User: How does a nanobody grip a largely helical surface where greasy side chains lie among acids and amides? The target is the BFD domain protein (2Fe-2S)-binding domain protein of Trichlorobacter lovleyi.

Target: MKIICSCYGYRENEIFQEILDTGISSILINIETAYNLGLCSCKTKNPSKHCCLPEVRLVAENAMIERLEIIKTAILTLELHGVNIERLSQKAKELFDF

Starting nanobody: QVQLVESGGGLVQAGGTLKLSCAASGSVLVILNMAWYRQAPGKQRELVASINFLGKTLYADSVKGRFTISKDNAENTLYLRMNSLKPEDTAVYYCKALIITPDSVGLYWGQGTQVTVSS

Modelled complex:
Amino acid sequence: MKIICSCYGYRENEIFQEILDTGISSILINIETAYNLGLCSCKTKNPSKHCCLPEVRLVAENAMIERLEIIKTAILTLELHGVNIERLSQKAKELFDF
Amino acid sequence: QVQLVESGGGLVQAGGTLKLSCAASGSVLVILNMAWYRQAPGKQRELVASINFLGKTLYADSVKGRFTISKDNAENTLYLRMNSLKPEDTAVYYCKALIITPDSVGLYWGQGTQVTVSS
């Protein structure tokens, strides 16, 4: 169980899974917000004494790539089977980043 | 209208095996991601394993090599085969799925199934 950010106690798998499910990382948003406000304590809390933001961003980028592949493949599969994607609600289409 | 129902939990001795099932019912078009979570008393819910639409899997380090996630797309069913069970695996196990229906896309949770591993 790899802890990626000791400041907030998050694991790599938790960040990855949230992005696959929702398209956003609440963890990344929280860390970036704290960093921009000068409130980041990573240098005192992380074993590495370094900011975890670069590692969190890399995990998030990799998860976004995989989410895009999942969505593209699902859309192609639905179209191949004759499902009318245009009948999905506008809210559902936005969750797919359509 | 979409429901996830877990089954297969129970009491087992350490070293034993269980197979959990999670069946999705309702107007399911596609299941994009499926996952097993667990929550032991007094602890936070944690991700155990996940499988996505492409067939890629992810496991918590604590279960890697002992647990196997799989799915049956025709039956809209998620499985977790748990081998070499330890008392530390005692928890309520929940399934979660990201599902496309004709009307929406949403995250759904099951009600949970108890797994108890005795020493």
């Amino acid at each position: 169980m790899k802890i990626i950010c000791s400041c907030y106690g998050y694991r790599e798998n938790e960040i990855f899974q949230e992005i696959l499910d929702t398209g956003i990382s609440s963890i990344l948003i929280n860390i970036e917000t704290a960093y921009n406000l000068g409130l980041c304590s990573c240098k005192t809390k992380n074993p590495s004494k370094h900011c975890c933001l670069p590692e969190v961003r890399l995990v998030a980028e990799n998860a976004m790539i995989e989410r895009l592949e999942i969505i593209k493949t699902a859309i192609l599969t639905l179209e191949l089977h004759g499902v009318n994607i245009e009948r999905l609600s506008q809210k559902a289409k936005e969750l797919f980043d359509f | 209208q979409v429901q996830l129902v877990e089954s297969g939990g129970g009491l087992v001795q350490a070293g034993g095996t269980l197979k959990l099932s999670c069946a999705a019912s309702g107007s399911v078009l596609v299941i994009l991601n499926m996952a097993w979570y667990r929550q032991a008393p007094g602890k936070q819910r944690e991700l155990v394993a996940s499988i996505n639409f492409l067939g890629k899997t992810l496991y918590a380090d604590s279960v890697k090599g002992r647990f196997t996630i799989s799915k049956d797309n025709a039956e809209n069913t998620l499985y977790l085969r748990m081998n070499s069970l330890k008392p530390e695996d005692t928890a309520v196990y929940y399934c979660k799925a990201l599902i496309i229906t004709p009307d929406s896309v949403g995250l759904y949770w099951g009600q949970g199934t108890q797994v108890t591993v005795s020493s």

Expert: It has to bury the greasy groups while finding partners for the polar ones it covers. Every structure and binding verdict here comes from modelling the interface, not from measurement. Numbering runs sequentially along each chain, with no antibody scheme. Replacements are in the binder, and each variant is compared with the incumbent, the best design so far.

User: What does Leu29Tyr/Ser50Leu/Leu107Val do?

Expert: It is predicted to be severely damaging. In the incumbent, CDR1's Leu29 grazes target Leu78 and Val83, CDR2's Ser50 hydrogen-bonds to target Gln17, and CDR3's Leu107 rests against target Asp21. The variant has no reliable placement, so its contacts are unknown. Leucine cannot supply serine's hydrogen bond, but any of the replacements could be responsible.

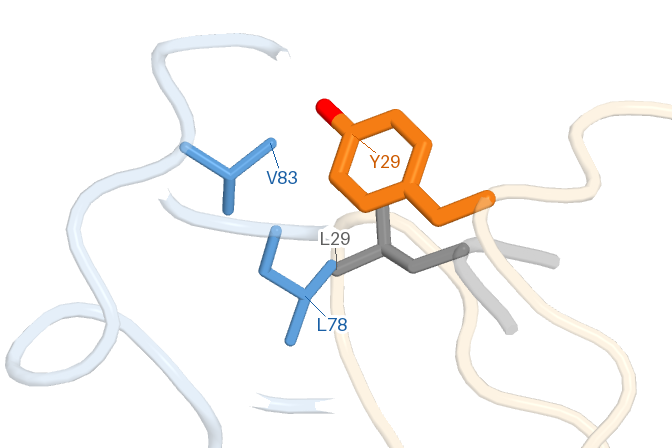
Leu29Tyr near target Leu78 and Val83, with the old side chain gray, the new one orange and target residues blue. Throughout, dashed lines are the polar contacts of just the one model drawn; the discussion ignores those that don't recur across predictions.

User: And Ser50Ile/Leu54Ile/Leu107Phe?

Expert: Predicted binding is far weaker, with no dependable pose. The hydroxyl at 50 disappears again, position 107 gains a ring, and branching moves nearer the backbone at CDR2's position 54, where leucine lies along target Glu69, Ile70 and Thr73. Their effects cannot be separated.

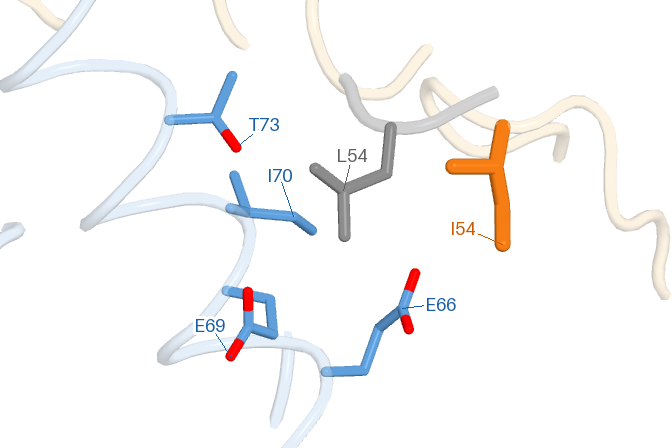
Leu54Ile with target Glu66, Glu69, Ile70 and Thr73.

User: How does Ser50Ile/Leu58Thr fare?

Expert: It underperforms badly in silico and cannot be placed with confidence. Threonine shortens the CDR2 side chain that touches target Asn13. Every variant so far puts a larger hydrophobe at 50, which suggests that target Gln17 prefers a small polar partner, though none isolates that change.

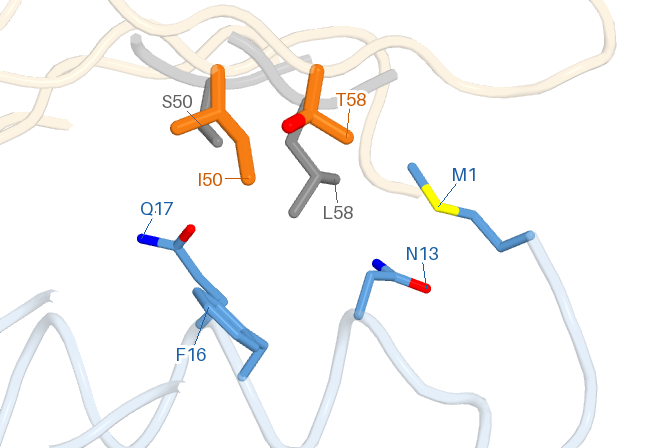
Leu58Thr and Ser50Ile with target Met1, Asn13, Phe16 and Gln17.

User: What about Asn33Gln/Tyr59Ser/Leu107Ile?

Expert: Predicted binding is weaker. CDR1's Asn33 hydrogen-bonds to target Asp21 and the backbone of target Leu20. The longer glutamine bonds to target Gln17 instead, and binder Ser50 loses its own bond there, so the two may compete. Ser59 in CDR2 merely brushes target Met1, lacking Tyr59's backbone bond to target Asn13. Ile107 keeps the contact with target Asp21.

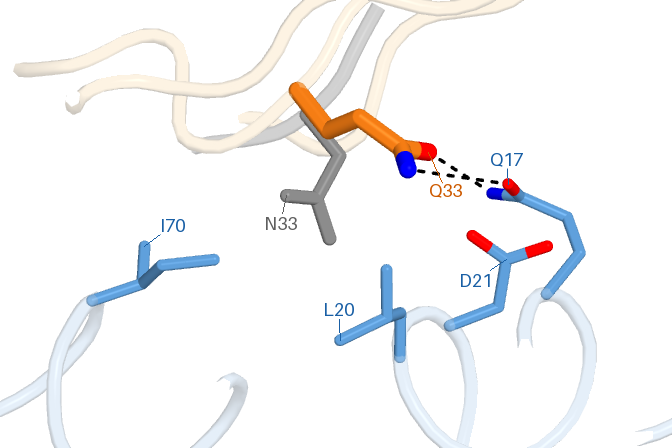
Asn33Gln with target Gln17, Leu20, Asp21 and Ile70.

User: What happens with Asn33Leu/Asn52Trp/Leu98Lys?

Expert: The combination is predicted to be highly damaging, and no trustworthy pose emerges. It removes the amide at 33 and that of CDR2's Asn52, which hydrogen-bonds to target Glu66 and touches target Ile70. Lysine could in principle pair with target Asp21, which CDR3's Leu98 contacts, but any such benefit is hidden.

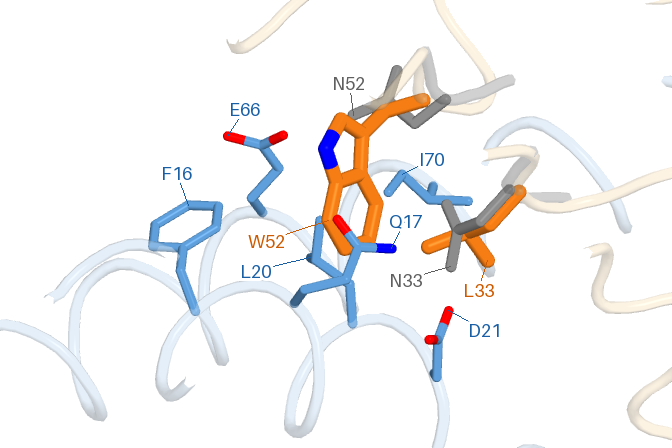
Asn52Trp and Asn33Leu, overlaid on the incumbent's pose, with target Phe16, Gln17, Leu20, Asp21, Glu66 and Ile70.

User: And Lys56Phe alone?

Expert: It underperforms in silico. CDR2's Lys56 forms a salt bridge with target Glu66, whereas phenylalanine finds no lasting partner. Binder Leu32 picks up target Ile71, but binder Asn33 loses its bond to target Asp21. The missing positive charge is the likeliest cause.

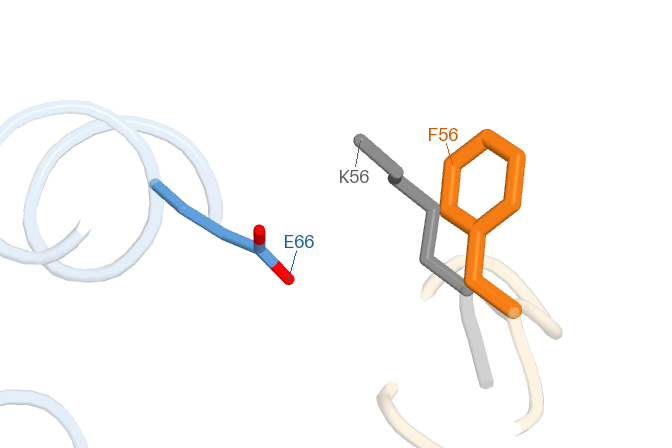
Lys56Phe with target Glu66.

User: What comes of Leu54Phe/Ile100Leu?

Expert: Predicted binding weakens. Phe54 covers the same target residues as leucine, while CDR3's position 100 shifts from target Phe96 to Leu88. Some contacts appear, including a bond from binder Lys96 to target Gln17. Others vanish, including binder Asn33's bond to target Asp21 and binder Val105's contact with target Leu95. Neither replacement can be singled out.

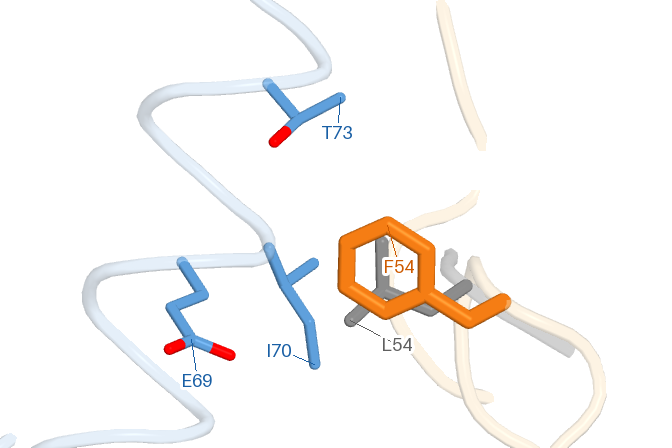
Leu54Phe with target Glu69, Ile70 and Thr73.

User: How about Leu32Thr/Ser104Phe?

Expert: This pair falls far behind in silico, without a credible pose. CDR1's Leu32 nestles against target Ile70 and Phe96, which a short, polar threonine may cover poorly. CDR3's Ser104 only skims target Ser89 and Ala92, and a ring may not fit there.

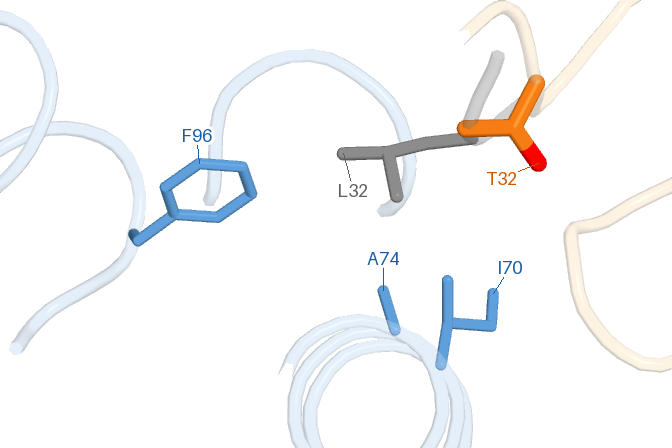
Leu32Thr, overlaid on the incumbent's pose, with target Ile70, Ala74 and Phe96.

User: What does Lys56Arg do?

Expert: It is predicted to be advantageous and becomes the incumbent. Arginine keeps the salt bridge to target Glu66 and also lies against that residue, while binder Asn33 gains contact with target Leu20. Taken with the phenylalanine result, this suggests that the position needs positive charge, and that the broad guanidinium group presents it better.

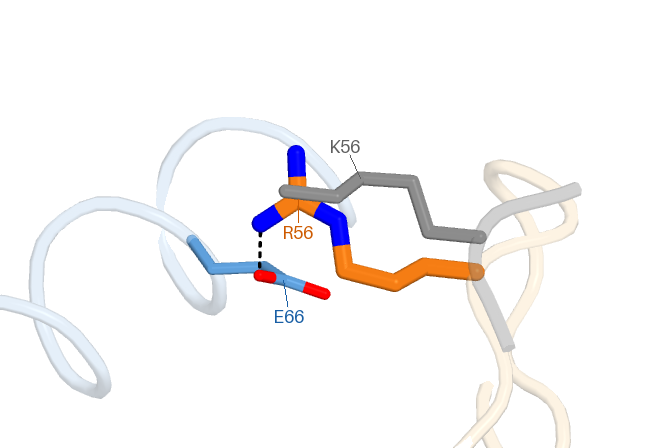
Lys56Arg with target Glu66.

User: And Ile100Leu/Pro102Glu?

Expert: Predicted binding is stronger, so both carry forward. Position 100 trades target Phe96 for Ala92 while keeping Leu95. CDR3's Pro102 only grazes target Leu88 and Ser89, but Glu102 settles against Leu88 and hydrogen-bonds to Ser89 through its backbone. Binder Leu32 gains target Leu95, and binder Val30 loses target Leu78.

Unlike proline, glutamate has a backbone NH, which may matter more than its charge. Leu100 also appears in an earlier, weaker variant, but neither replacement is tested alone.

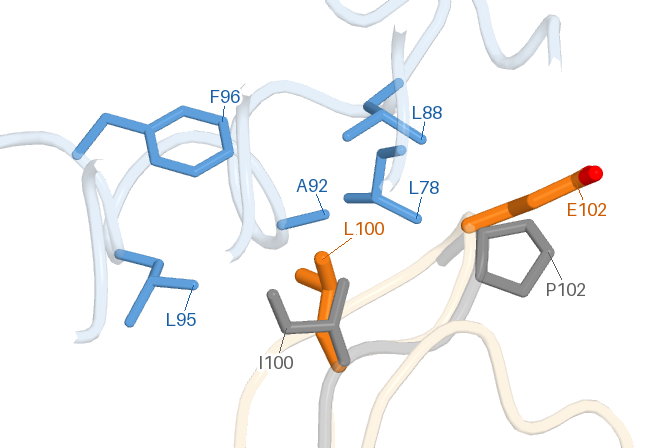
Ile100Leu and Pro102Glu with target Leu78, Leu88, Ala92, Leu95 and Phe96.

User: What about Leu32Phe/Asn33Asp/Leu54Gln?

Expert: Predicted binding is much weaker, and the placement is unreliable. Aspartate at 33 cannot donate asparagine's hydrogen bonds and would face a like charge in target Asp21. Phe32 might also crowd target Ile70 and Leu95, while Gln54 makes a greasy contact polar.

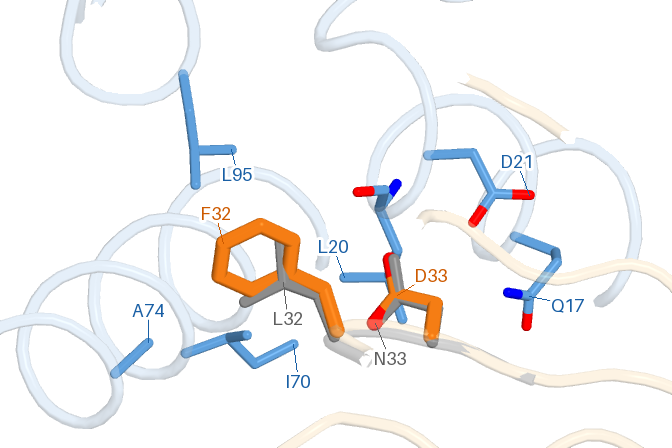
Asn33Asp and Leu32Phe, overlaid on the incumbent's pose, with target Gln17, Leu20, Asp21, Ile70, Ala74 and Leu95.

User: How does Phe53Leu/Leu58Arg/Leu107Asn do?

Expert: It outperforms in silico and takes over as incumbent. CDR2's position 53 keeps target Thr73 and Ala74 while exchanging Thr77 for Ile70. Arg58 preserves the contact that leucine now makes with target Phe16 and adds a salt bridge to target Glu66. Asn107 hydrogen-bonds to the backbone of target Asp21, a residue leucine only leans on.

Binder Leu29 and Val30 gain target Leu78, though binder Tyr59 loses its bond to target Asn13. Better polar pairing plausibly helps, but the credit belongs to the set.

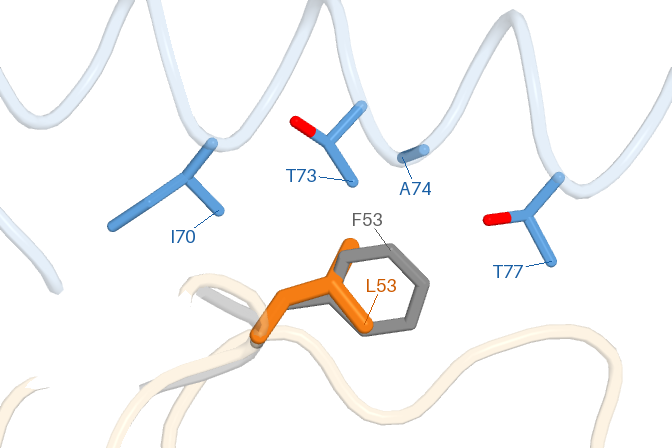
Phe53Leu with target Ile70, Thr73, Ala74 and Thr77.

User: And Leu100Phe?

Expert: It is predicted to be damaging. Leu100 now sits among target Leu78, Ala92 and Leu95. The ring keeps Leu78 but swaps the others for Ala74 and Leu88. Despite gains elsewhere, binder Leu32, Leu53 and Glu102 lose target Leu95, Ile70 and Leu88, respectively. The extra bulk seems to unsettle neighbouring packing.

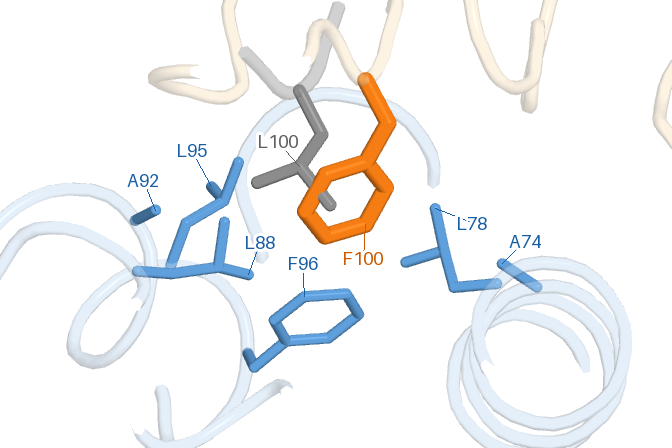
Leu100Phe with target Ala74, Leu78, Leu88, Ala92, Leu95 and Phe96.

User: What does Asn52Asp/Arg56Tyr do?

Expert: It underperforms by a wide margin in silico. In the incumbent, Asn52 bonds to target Glu66, and Arg56 forms salt bridges with target Glu66 and Glu69. Neither new residue holds a stable target contact, and binder Asn33, Leu47 and Leu100 also lose packing. Adding an acid while removing a cation beside these glutamates probably turns attraction into repulsion.

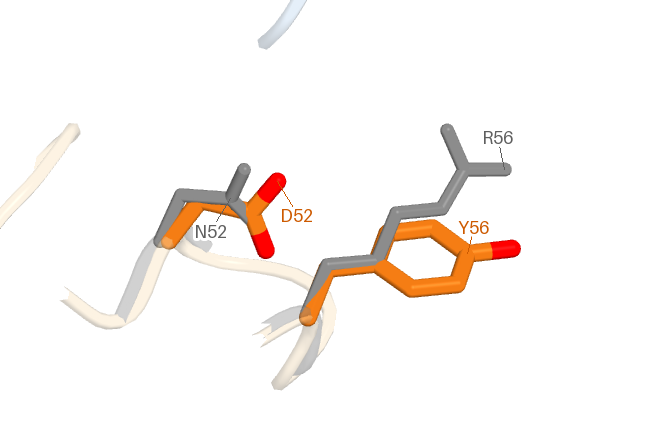
Asn52Asp and Arg56Tyr, with the incumbent overlaid on the variant's pose and no target residue near enough to draw.

User: What about Val105Thr?

Expert: It is predicted to be tolerated, with about the same binding, so valine stays. CDR3's Val105 touches target Ala92 and Leu95. The similarly shaped threonine keeps Leu95 and hydrogen-bonds to the Ala92 backbone, perhaps just repaying the cost of taking its hydroxyl out of water.

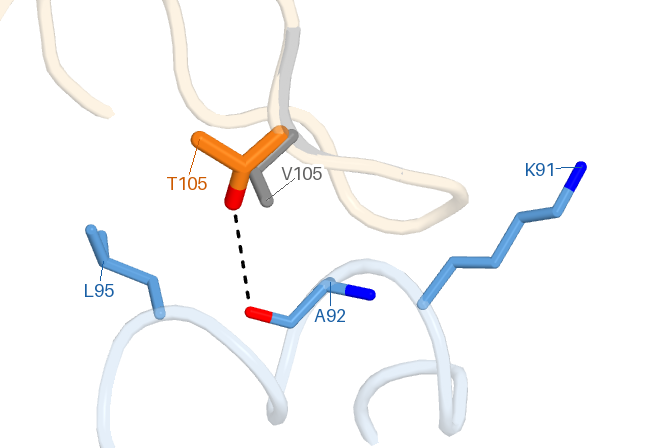
Val105Thr with target Lys91, Ala92 and Leu95.

User: And Asn33Asp/Leu98Tyr?

Expert: Predicted binding is far weaker, and the nanobody docks differently. Asp33 leaves target Leu20 and Asp21 for a salt bridge with target Arg67, while Tyr98 leaves Asp21 for target Arg67 and Ile71. Repulsion from Asp21 may drive the move, though tyrosine's bulk could contribute.

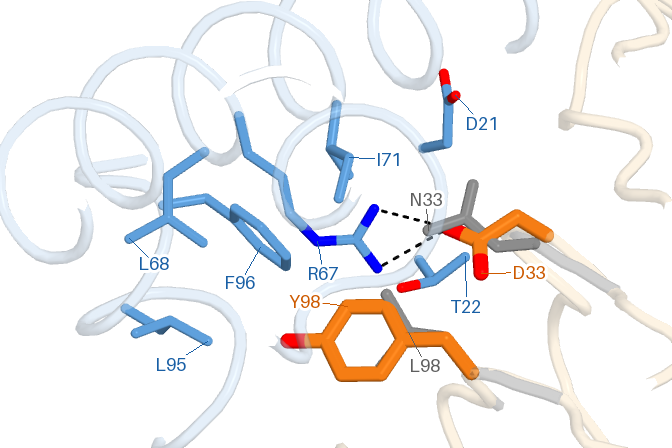
Asn33Asp and Leu98Tyr, with the incumbent overlaid on the variant's pose, beside target Asp21, Thr22, Arg67, Leu68, Ile71, Leu95 and Phe96.

User: Which design is best overall, and what does this target want?

Expert: The best carries Phe53Leu/Lys56Arg/Leu58Arg/Ile100Leu/Pro102Glu/Leu107Asn. Its modelled interface is confident, and its predicted binding is far stronger than the starting nanobody's.

Final nanobody: QVQLVESGGGLVQAGGTLKLSCAASGSVLVILNMAWYRQAPGKQRELVASINLLGRTRYADSVKGRFTISKDNAENTLYLRMNSLKPEDTAVYYCKALILTEDSVGNYWGQGTQVTVSS

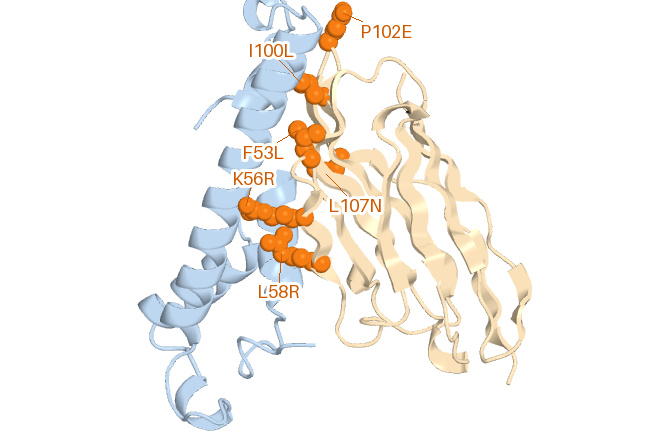
The final complex, with the target pale blue, the binder pale orange and side chains that differ from the start as orange spheres.

The predictions favor positive charge facing target Glu66 and Glu69, supplied by binder Arg56 and Arg58, with neutral Asn52 alongside. Around target Gln17, Leu20 and Asp21, they favor compact hydrogen-bonding side chains at binder positions 33, 50 and 107, while binder Lys96 pairs with Asp21.

For the greasy surface of target Ile70, Ala74, Leu78, Ala92 and Leu95, they favor leucines at binder positions 32, 53, 54 and 100, with valine or threonine at 105. They also favor a CDR3 whose backbone bonds to target Ser89, as at binder Glu102 and Asp103.

The clearest things to avoid are phenylalanine at binder position 56 or 100, each tested alone. On less direct evidence, from combined replacements, the predictions also disfavor larger hydrophobes at 50, giving up Asn33, and acids at 33 or 52, where they would face the target's own carboxylates.